Engineer: The target is a DUF2240 family protein from Methanomassiliicoccales: MTDEPMLCAAAFFRNKGKSVVTEKEFLMGISMDFRWMPYSDAKELLAALLAAKVVKRDGDLIRPAFDVAGADVPVAYRPPADLIRKAAPSRETDSMNFPQIIAFAEKHGMRKKDFISASNALQKRLGISPEAAGLIVLRDNGTDISEIAEKVYSGISRE

The starting minibinder is: SRREAFLDVAKDIAKQLPDLEEQLRFFTNAAQFLRGRASPEALADIVGDNPDLREGVEFLKEILN

Predicted starting complex, target first:
Amino acid sequence: MTDEPMLCAAAFFRNKGKSVVTEKEFLMGISMDFRWMPYSDAKELLAALLAAKVVKRDGDLIRPAFDVAGADVPVAYRPPADLIRKAAPSRETDSMNFPQIIAFAEKHGMRKKDFISASNALQKRLGISPEAAGLIVLRDNGTDISEIAEKVYSGISRE
Amino acid sequence: SRREAFLDVAKDIAKQLPDLEEQLRFFTNAAQFLRGRASPEALADIVGDNPDLREGVEFLKEILN
């Protein structure tokens, strides 16, 4: 089974005729040789491919983490213009601030005032951020938090 | 980077804790430890006596060395 990020990586290594490249070689190949995207986008693509474990980094070297020969890469493959947006969460939407979590809670049937009150109480008790406290309030209210949990973790990571 | 690796491992450890409150307390404290604002004993206290999770806390310390 192939998805678009894996297909893109497979096309890259096939076009290069290599099973391993340096990071610089990967970025220049994507941007300058194949002209699939600007250099800055190629950096974001590499970060997304590493995060998704489609490729592996060993020092300066990048190699596929899957069987390239087994991928059905179209002969004239070019990645879609929105590949980076589809392959990895947008940086602008990687995290959620407290107003965004309130909006999510309201969408799932919670009253704003009750949600804020419960979140503030948990924040004081646990010594965590209001965003993290809101996640707990949602879980305790029976809301599926799987969609937003990673965004809350991302917010804690960035401060 | 070491910061990214640290946070990835910390998240994996946190998700093994049985309750969301403990998970978020652990991850918050791990982020503070990375920033030099918390001690590793805080992490050990949250994971308790679980030997696998305590081994994970020792690994987090090694990532920063």

Analyst: Every structure and effect on binding here is computed, not measured.

Engineer: Which binds more strongly, the starting binder or its Leu24Arg candidate?

Analyst: The starting binder is predicted to be far stronger and remains the baseline. Its Leu24, in helix 2, nestles among the target's Ala132, Leu135, Ile136 and Tyr153. With arginine, no reliable binding arrangement emerges, probably because this hydrophobic patch cannot accommodate a long, charged side chain.

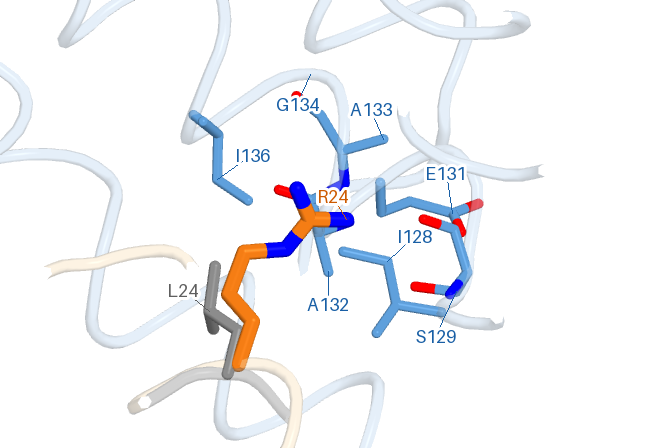
Leu24Arg, with the old side chain gray, the new one orange, and target residues including Ala132 and Ile136 blue. Each close-up shows one of several predicted models, with close polar atoms joined by dashes; the text follows the consensus of the predictions, so the two can differ.

Engineer: Is Lys11Tyr affinity-enhancing, affinity-reducing or neutral?

Analyst: Affinity-reducing, as modelled. Lys11, in the binder's helix 1, forms a salt bridge with target Glu150 and rests against target Tyr153. Tyrosine keeps the Tyr153 contact but has no charge to offer Glu150. Binder Lys15 also loses its bridge to Glu150, and binder Arg25 leaves target Leu126, while binder Ala5 meets target Tyr39.

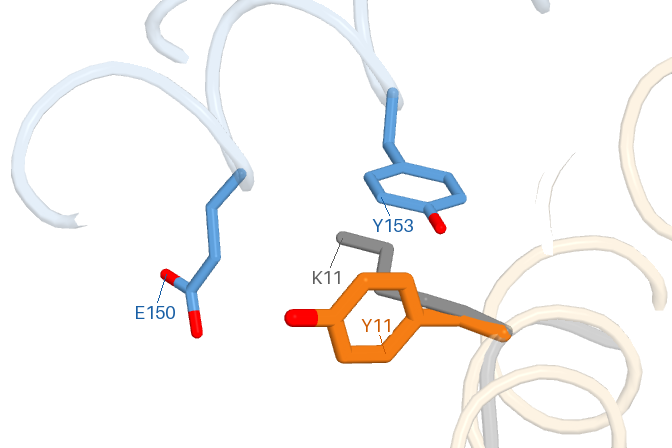
Lys11Tyr beside target Glu150 and Tyr153.

Engineer: Does Lys11Arg strengthen binding?

Analyst: Yes, predicted binding is stronger, and this candidate becomes the baseline. Arginine keeps both contacts, with target Glu150 and Tyr153, although binder Lys15 loses its salt bridge. The contacts alone don't explain the gain; perhaps the broad, flat guanidinium group suits a carboxylate beside an aromatic ring.

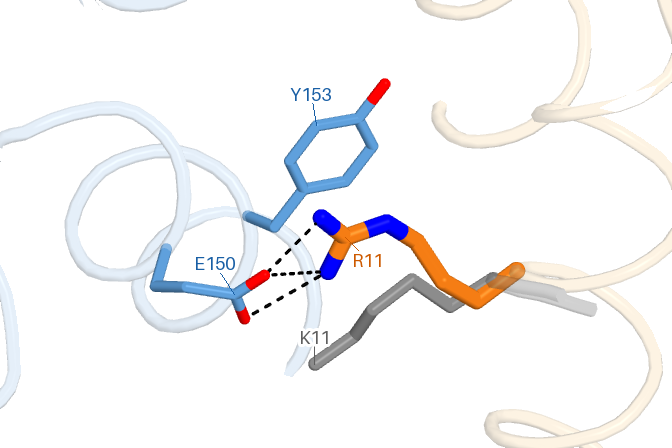
Lys11Arg beside target Glu150 and Tyr153.

Engineer: How does Leu7Phe rank against the new baseline?

Analyst: They look equivalent in predicted binding, so leucine stays. Leu7, in helix 1, only grazes target Ser157, whereas phenylalanine sits against it. A small polar serine probably offers the ring little to bury.

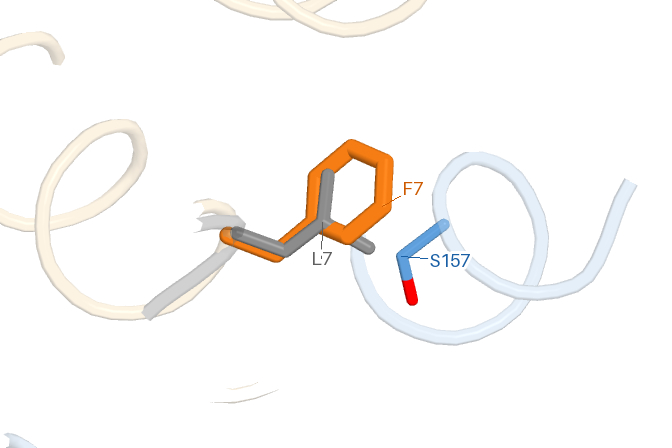
Leu7Phe near target Ser157.

Engineer: How would you classify Asn50Asp?

Analyst: Neutral for predicted affinity, and it isn't kept. This binder loop position makes no lasting contact with the target as either residue, so the added charge has no evident partner.

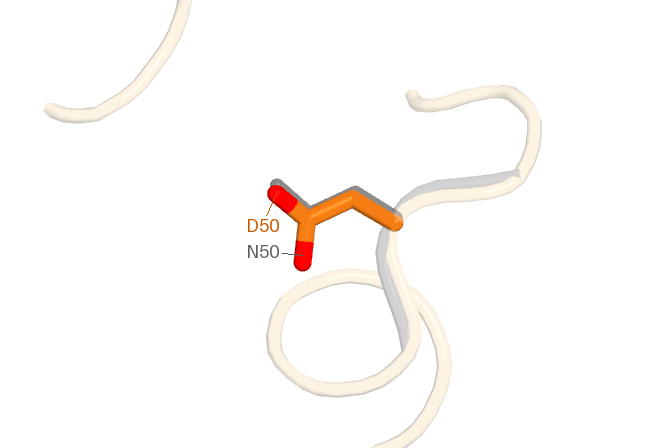
Asn50Asp, with no target residue close enough to show.

Engineer: Does Glu21Thr make binding stronger?

Analyst: No, binding is expected to weaken. Glu21, in helix 2, forms a salt bridge with target Arg125 and lies against Leu126 and Ile136, though near the target's like-charged Asp140. Threonine keeps Ile136 and hydrogen-bonds to target Arg139, but gives up Arg125 and Leu126. Binder Arg25 loses Leu126 too. The new hydrogen bond apparently doesn't repay those losses.

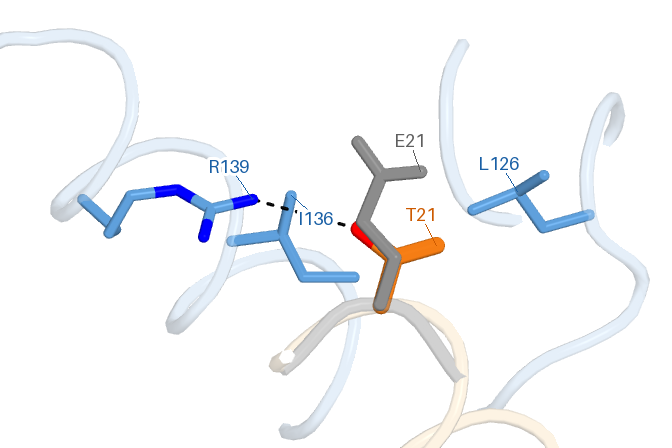
Glu21Thr with target Leu126, Ile136 and Arg139.

Engineer: Which is stronger, Glu21Tyr or the baseline?

Analyst: The baseline, by a wide predicted margin. Tyrosine touches target Leu126 but loses the Arg125 bridge and the Ile136 contact. This suggests that pairing with Arg125 is worth more than escaping any repulsion from target Asp140.

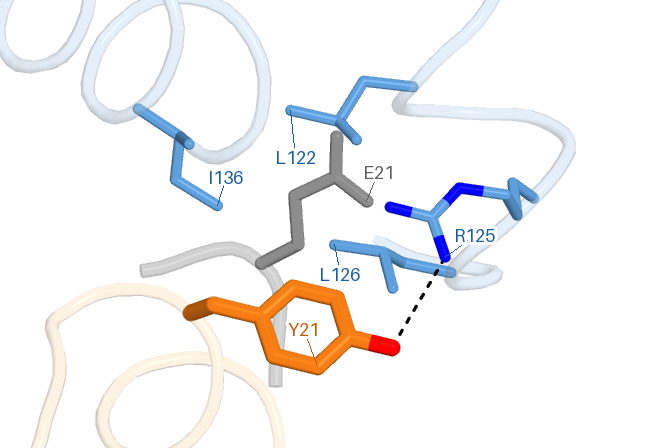
Glu21Tyr with target Leu122, Arg125, Leu126 and Ile136.

Engineer: Which affinity class does Ala31Met fall into?

Analyst: Strongly affinity-reducing, by prediction. Both residues, in helix 2, merely brush target Ile156, but with methionine, binder Arg35 loses its hydrogen bonds to the backbone of target Ile156 and Ser157. Binder Arg2 now meets target Met32, and binder Ala5 and Asp8 meet target Tyr39, suggesting that the extra bulk shifts how the proteins sit together.

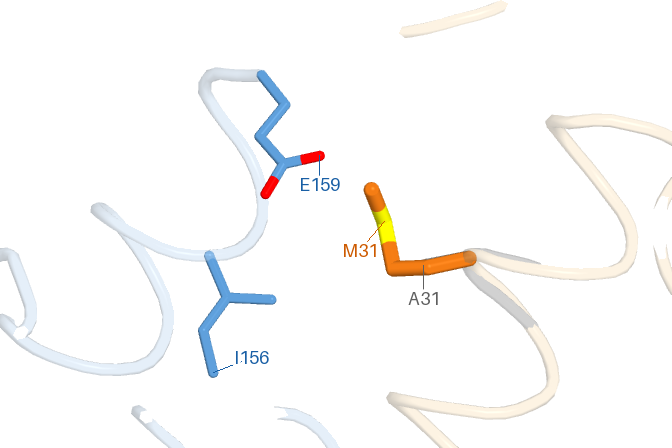
Ala31Met near target Ile156 and Glu159.

Engineer: Does Phe27Asp strengthen binding?

Analyst: No, computed binding is much weaker. Phe27, in helix 2, presses against target Tyr153 and Ile156, while the aspartate candidate has no dependable placement. A short, charged side chain probably leaves that nonpolar surface uncovered and is costly to remove from water.

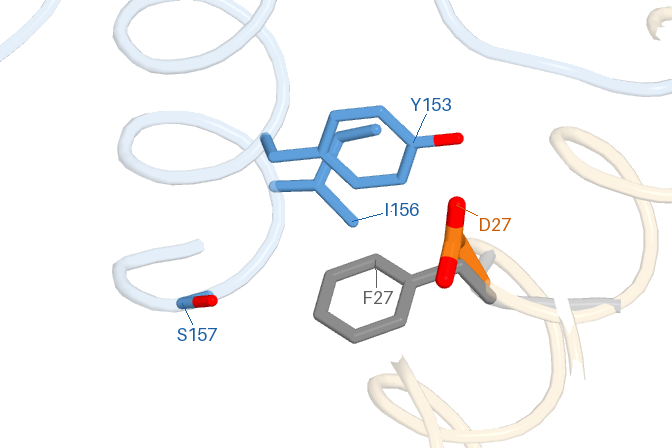
Phe27Asp with target Tyr153, Ile156 and Ser157.

Engineer: How does Leu24Val rank against the baseline?

Analyst: The baseline is predicted to bind far more strongly. Leucine reaches target Ala132, Leu135, Ile136 and Tyr153; with valine, the complex becomes uncertain. Being hydrophobic seems insufficient here. Valine is shorter and branches next to the backbone, so it may both underfill the site and suit the helix less.

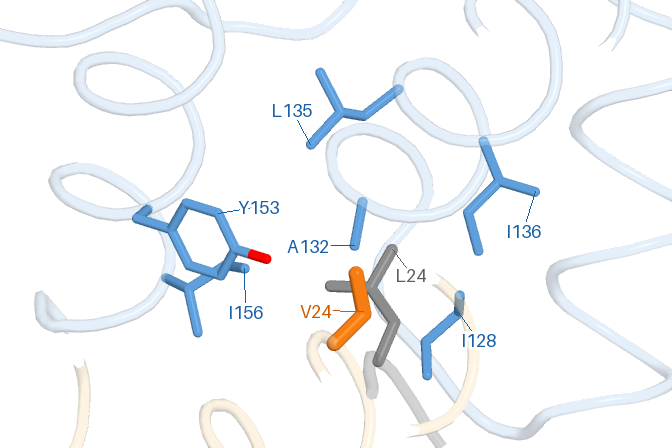
Leu24Val among target residues including Ala132, Leu135, Ile136 and Tyr153.

Engineer: Is Gln23Ile enhancing, reducing or neutral?

Analyst: It sharply reduces modelled affinity. Gln23, in helix 2, skims target Tyr153. Isoleucine makes fuller contact with that ring, and binder Lys15 regains its bridge to target Glu150, so the contacts don't explain the drop.

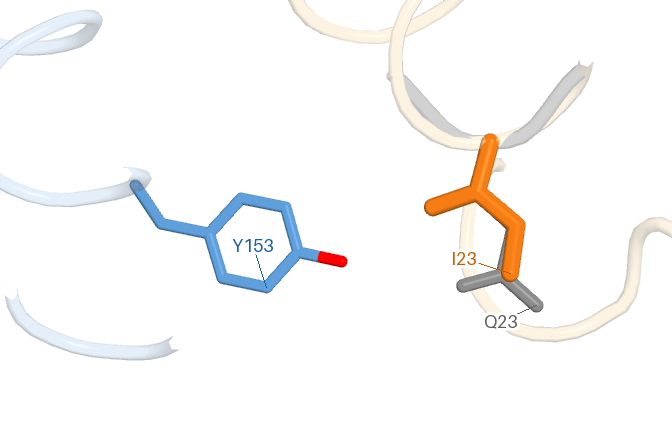
Gln23Ile beside target Tyr153.

Engineer: Does Arg11Leu improve binding?

Analyst: No, it is predicted to weaken greatly. Leucine still leans on target Tyr153 but cannot pair with Glu150. Binder Arg25 loses target Leu126, and binder Arg35 loses its hydrogen bond to the target's Ile156 backbone. Binder Lys15 picks up Glu150 and binder Phe27 reaches target Ser157, but these apparently cannot replace a positive charge at position 11.

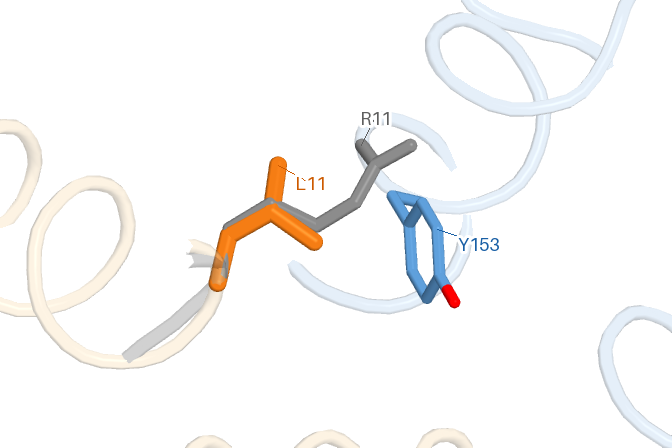
Arg11Leu beside target Tyr153.

Engineer: Which binds more strongly, Arg25Ala or the baseline?

Analyst: Neither; the predictions are about level, so arginine stays. This helix 2 swap trades contact with target Leu126 for a glancing touch on Ile128, suggesting that the arginine's packing contributes little.

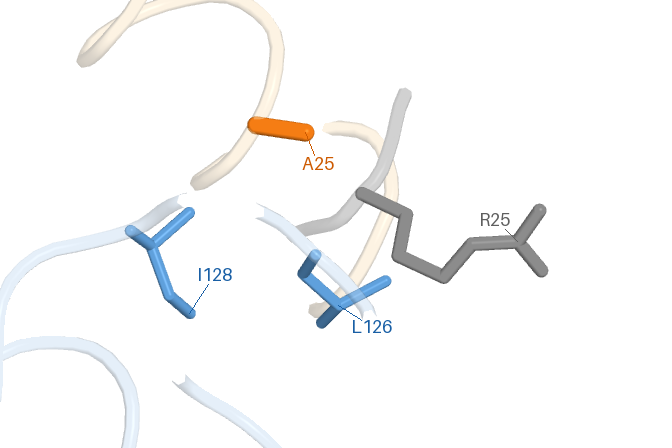
Arg25Ala near target Leu126 and Ile128.

Engineer: How would you classify Thr28Phe?

Analyst: Affinity-enhancing, as computed, and it joins Lys11Arg in the baseline. Thr28, in helix 2, contacts Ile128 in a target loop. Phenylalanine keeps that contact and extends to neighboring Ser129, plausibly burying more of the loop under its ring.

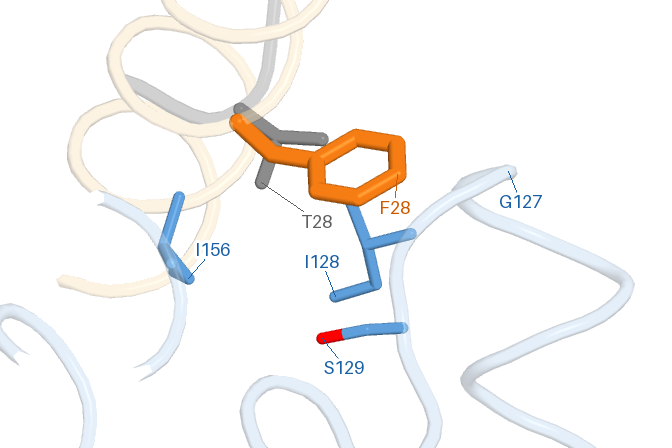
Thr28Phe with target Gly127, Ile128, Ser129 and Ile156.

Engineer: Does Glu21Phe strengthen this baseline's binding?

Analyst: No, predicted binding falls steeply. Glutamate bridges to target Arg125 and contacts Leu126 and Ile136, whereas the phenylalanine candidate cannot be placed with confidence. As with threonine and tyrosine, losing the charge is a likely cause, and a bulky ring may fit poorly too.

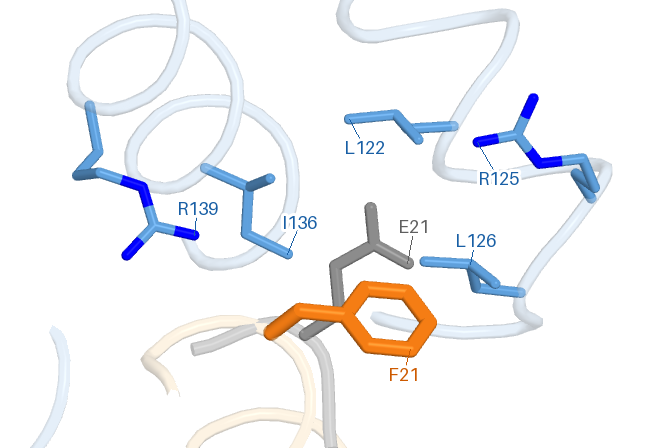
Glu21Phe with target residues including Arg125, Leu126 and Ile136.

Engineer: How does Phe28Met rank against the baseline?

Analyst: The baseline is expected to bind more strongly. Methionine keeps target Ile128 and Ser129 and even adds Ile156, so no lost contact accounts for this. A rigid, flat ring may simply fit the loop better than a flexible chain.

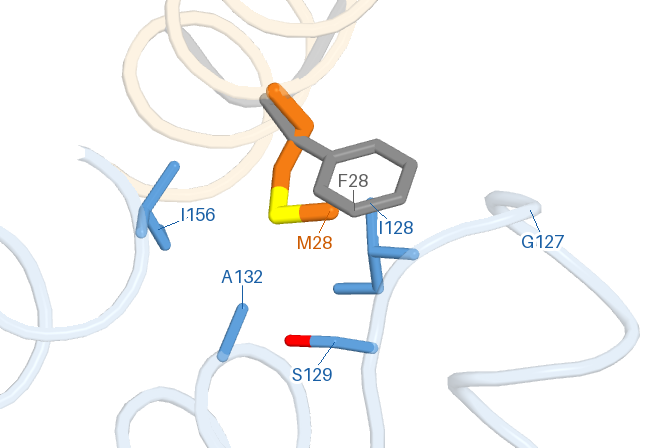
Phe28Met with target residues including Ile128, Ser129 and Ile156.

Engineer: Which design is best overall?

Analyst: Lys11Arg+Thr28Phe, which has a confidently modelled interface and is predicted to bind far more strongly than the start. Its sequence is: SRREAFLDVARDIAKQLPDLEEQLRFFFNAAQFLRGRASPEALADIVGDNPDLREGVEFLKEILN

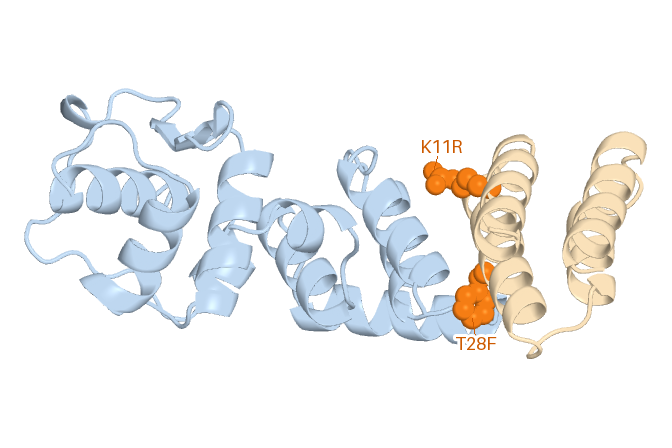
The final complex, with the target pale blue, the binder pale orange, and the Lys11Arg+Thr28Phe side chains as orange spheres.

Engineer: What does this target want from a binder?

Analyst: The predictions favor a hydrophobic center on binder helix 2: leucine at 24 for the target's Ala132, Leu135, Ile136 and Tyr153, phenylalanine at 27 for Tyr153 and Ile156, and phenylalanine at 28 for Ile128 and Ser129. Around it they favor complementary charges, with glutamate at 21 for target Arg125 and a positive residue at 11, preferably arginine, for target Glu150.

Binder Asp19 also pairs with target Arg139, binder Leu20 covers target Ile136 and Arg139, and binder Arg35 hydrogen-bonds to the target's C-terminal backbone, though no swap tests these directly. Binder positions 7, 25 and 50 tolerate the swaps tried, without predicted gain.

The predictions disfavor putting charge at 24 or 27, shortening Leu24 to valine, removing the charge at 11 or 21, and placing isoleucine at 23 or methionine at 31.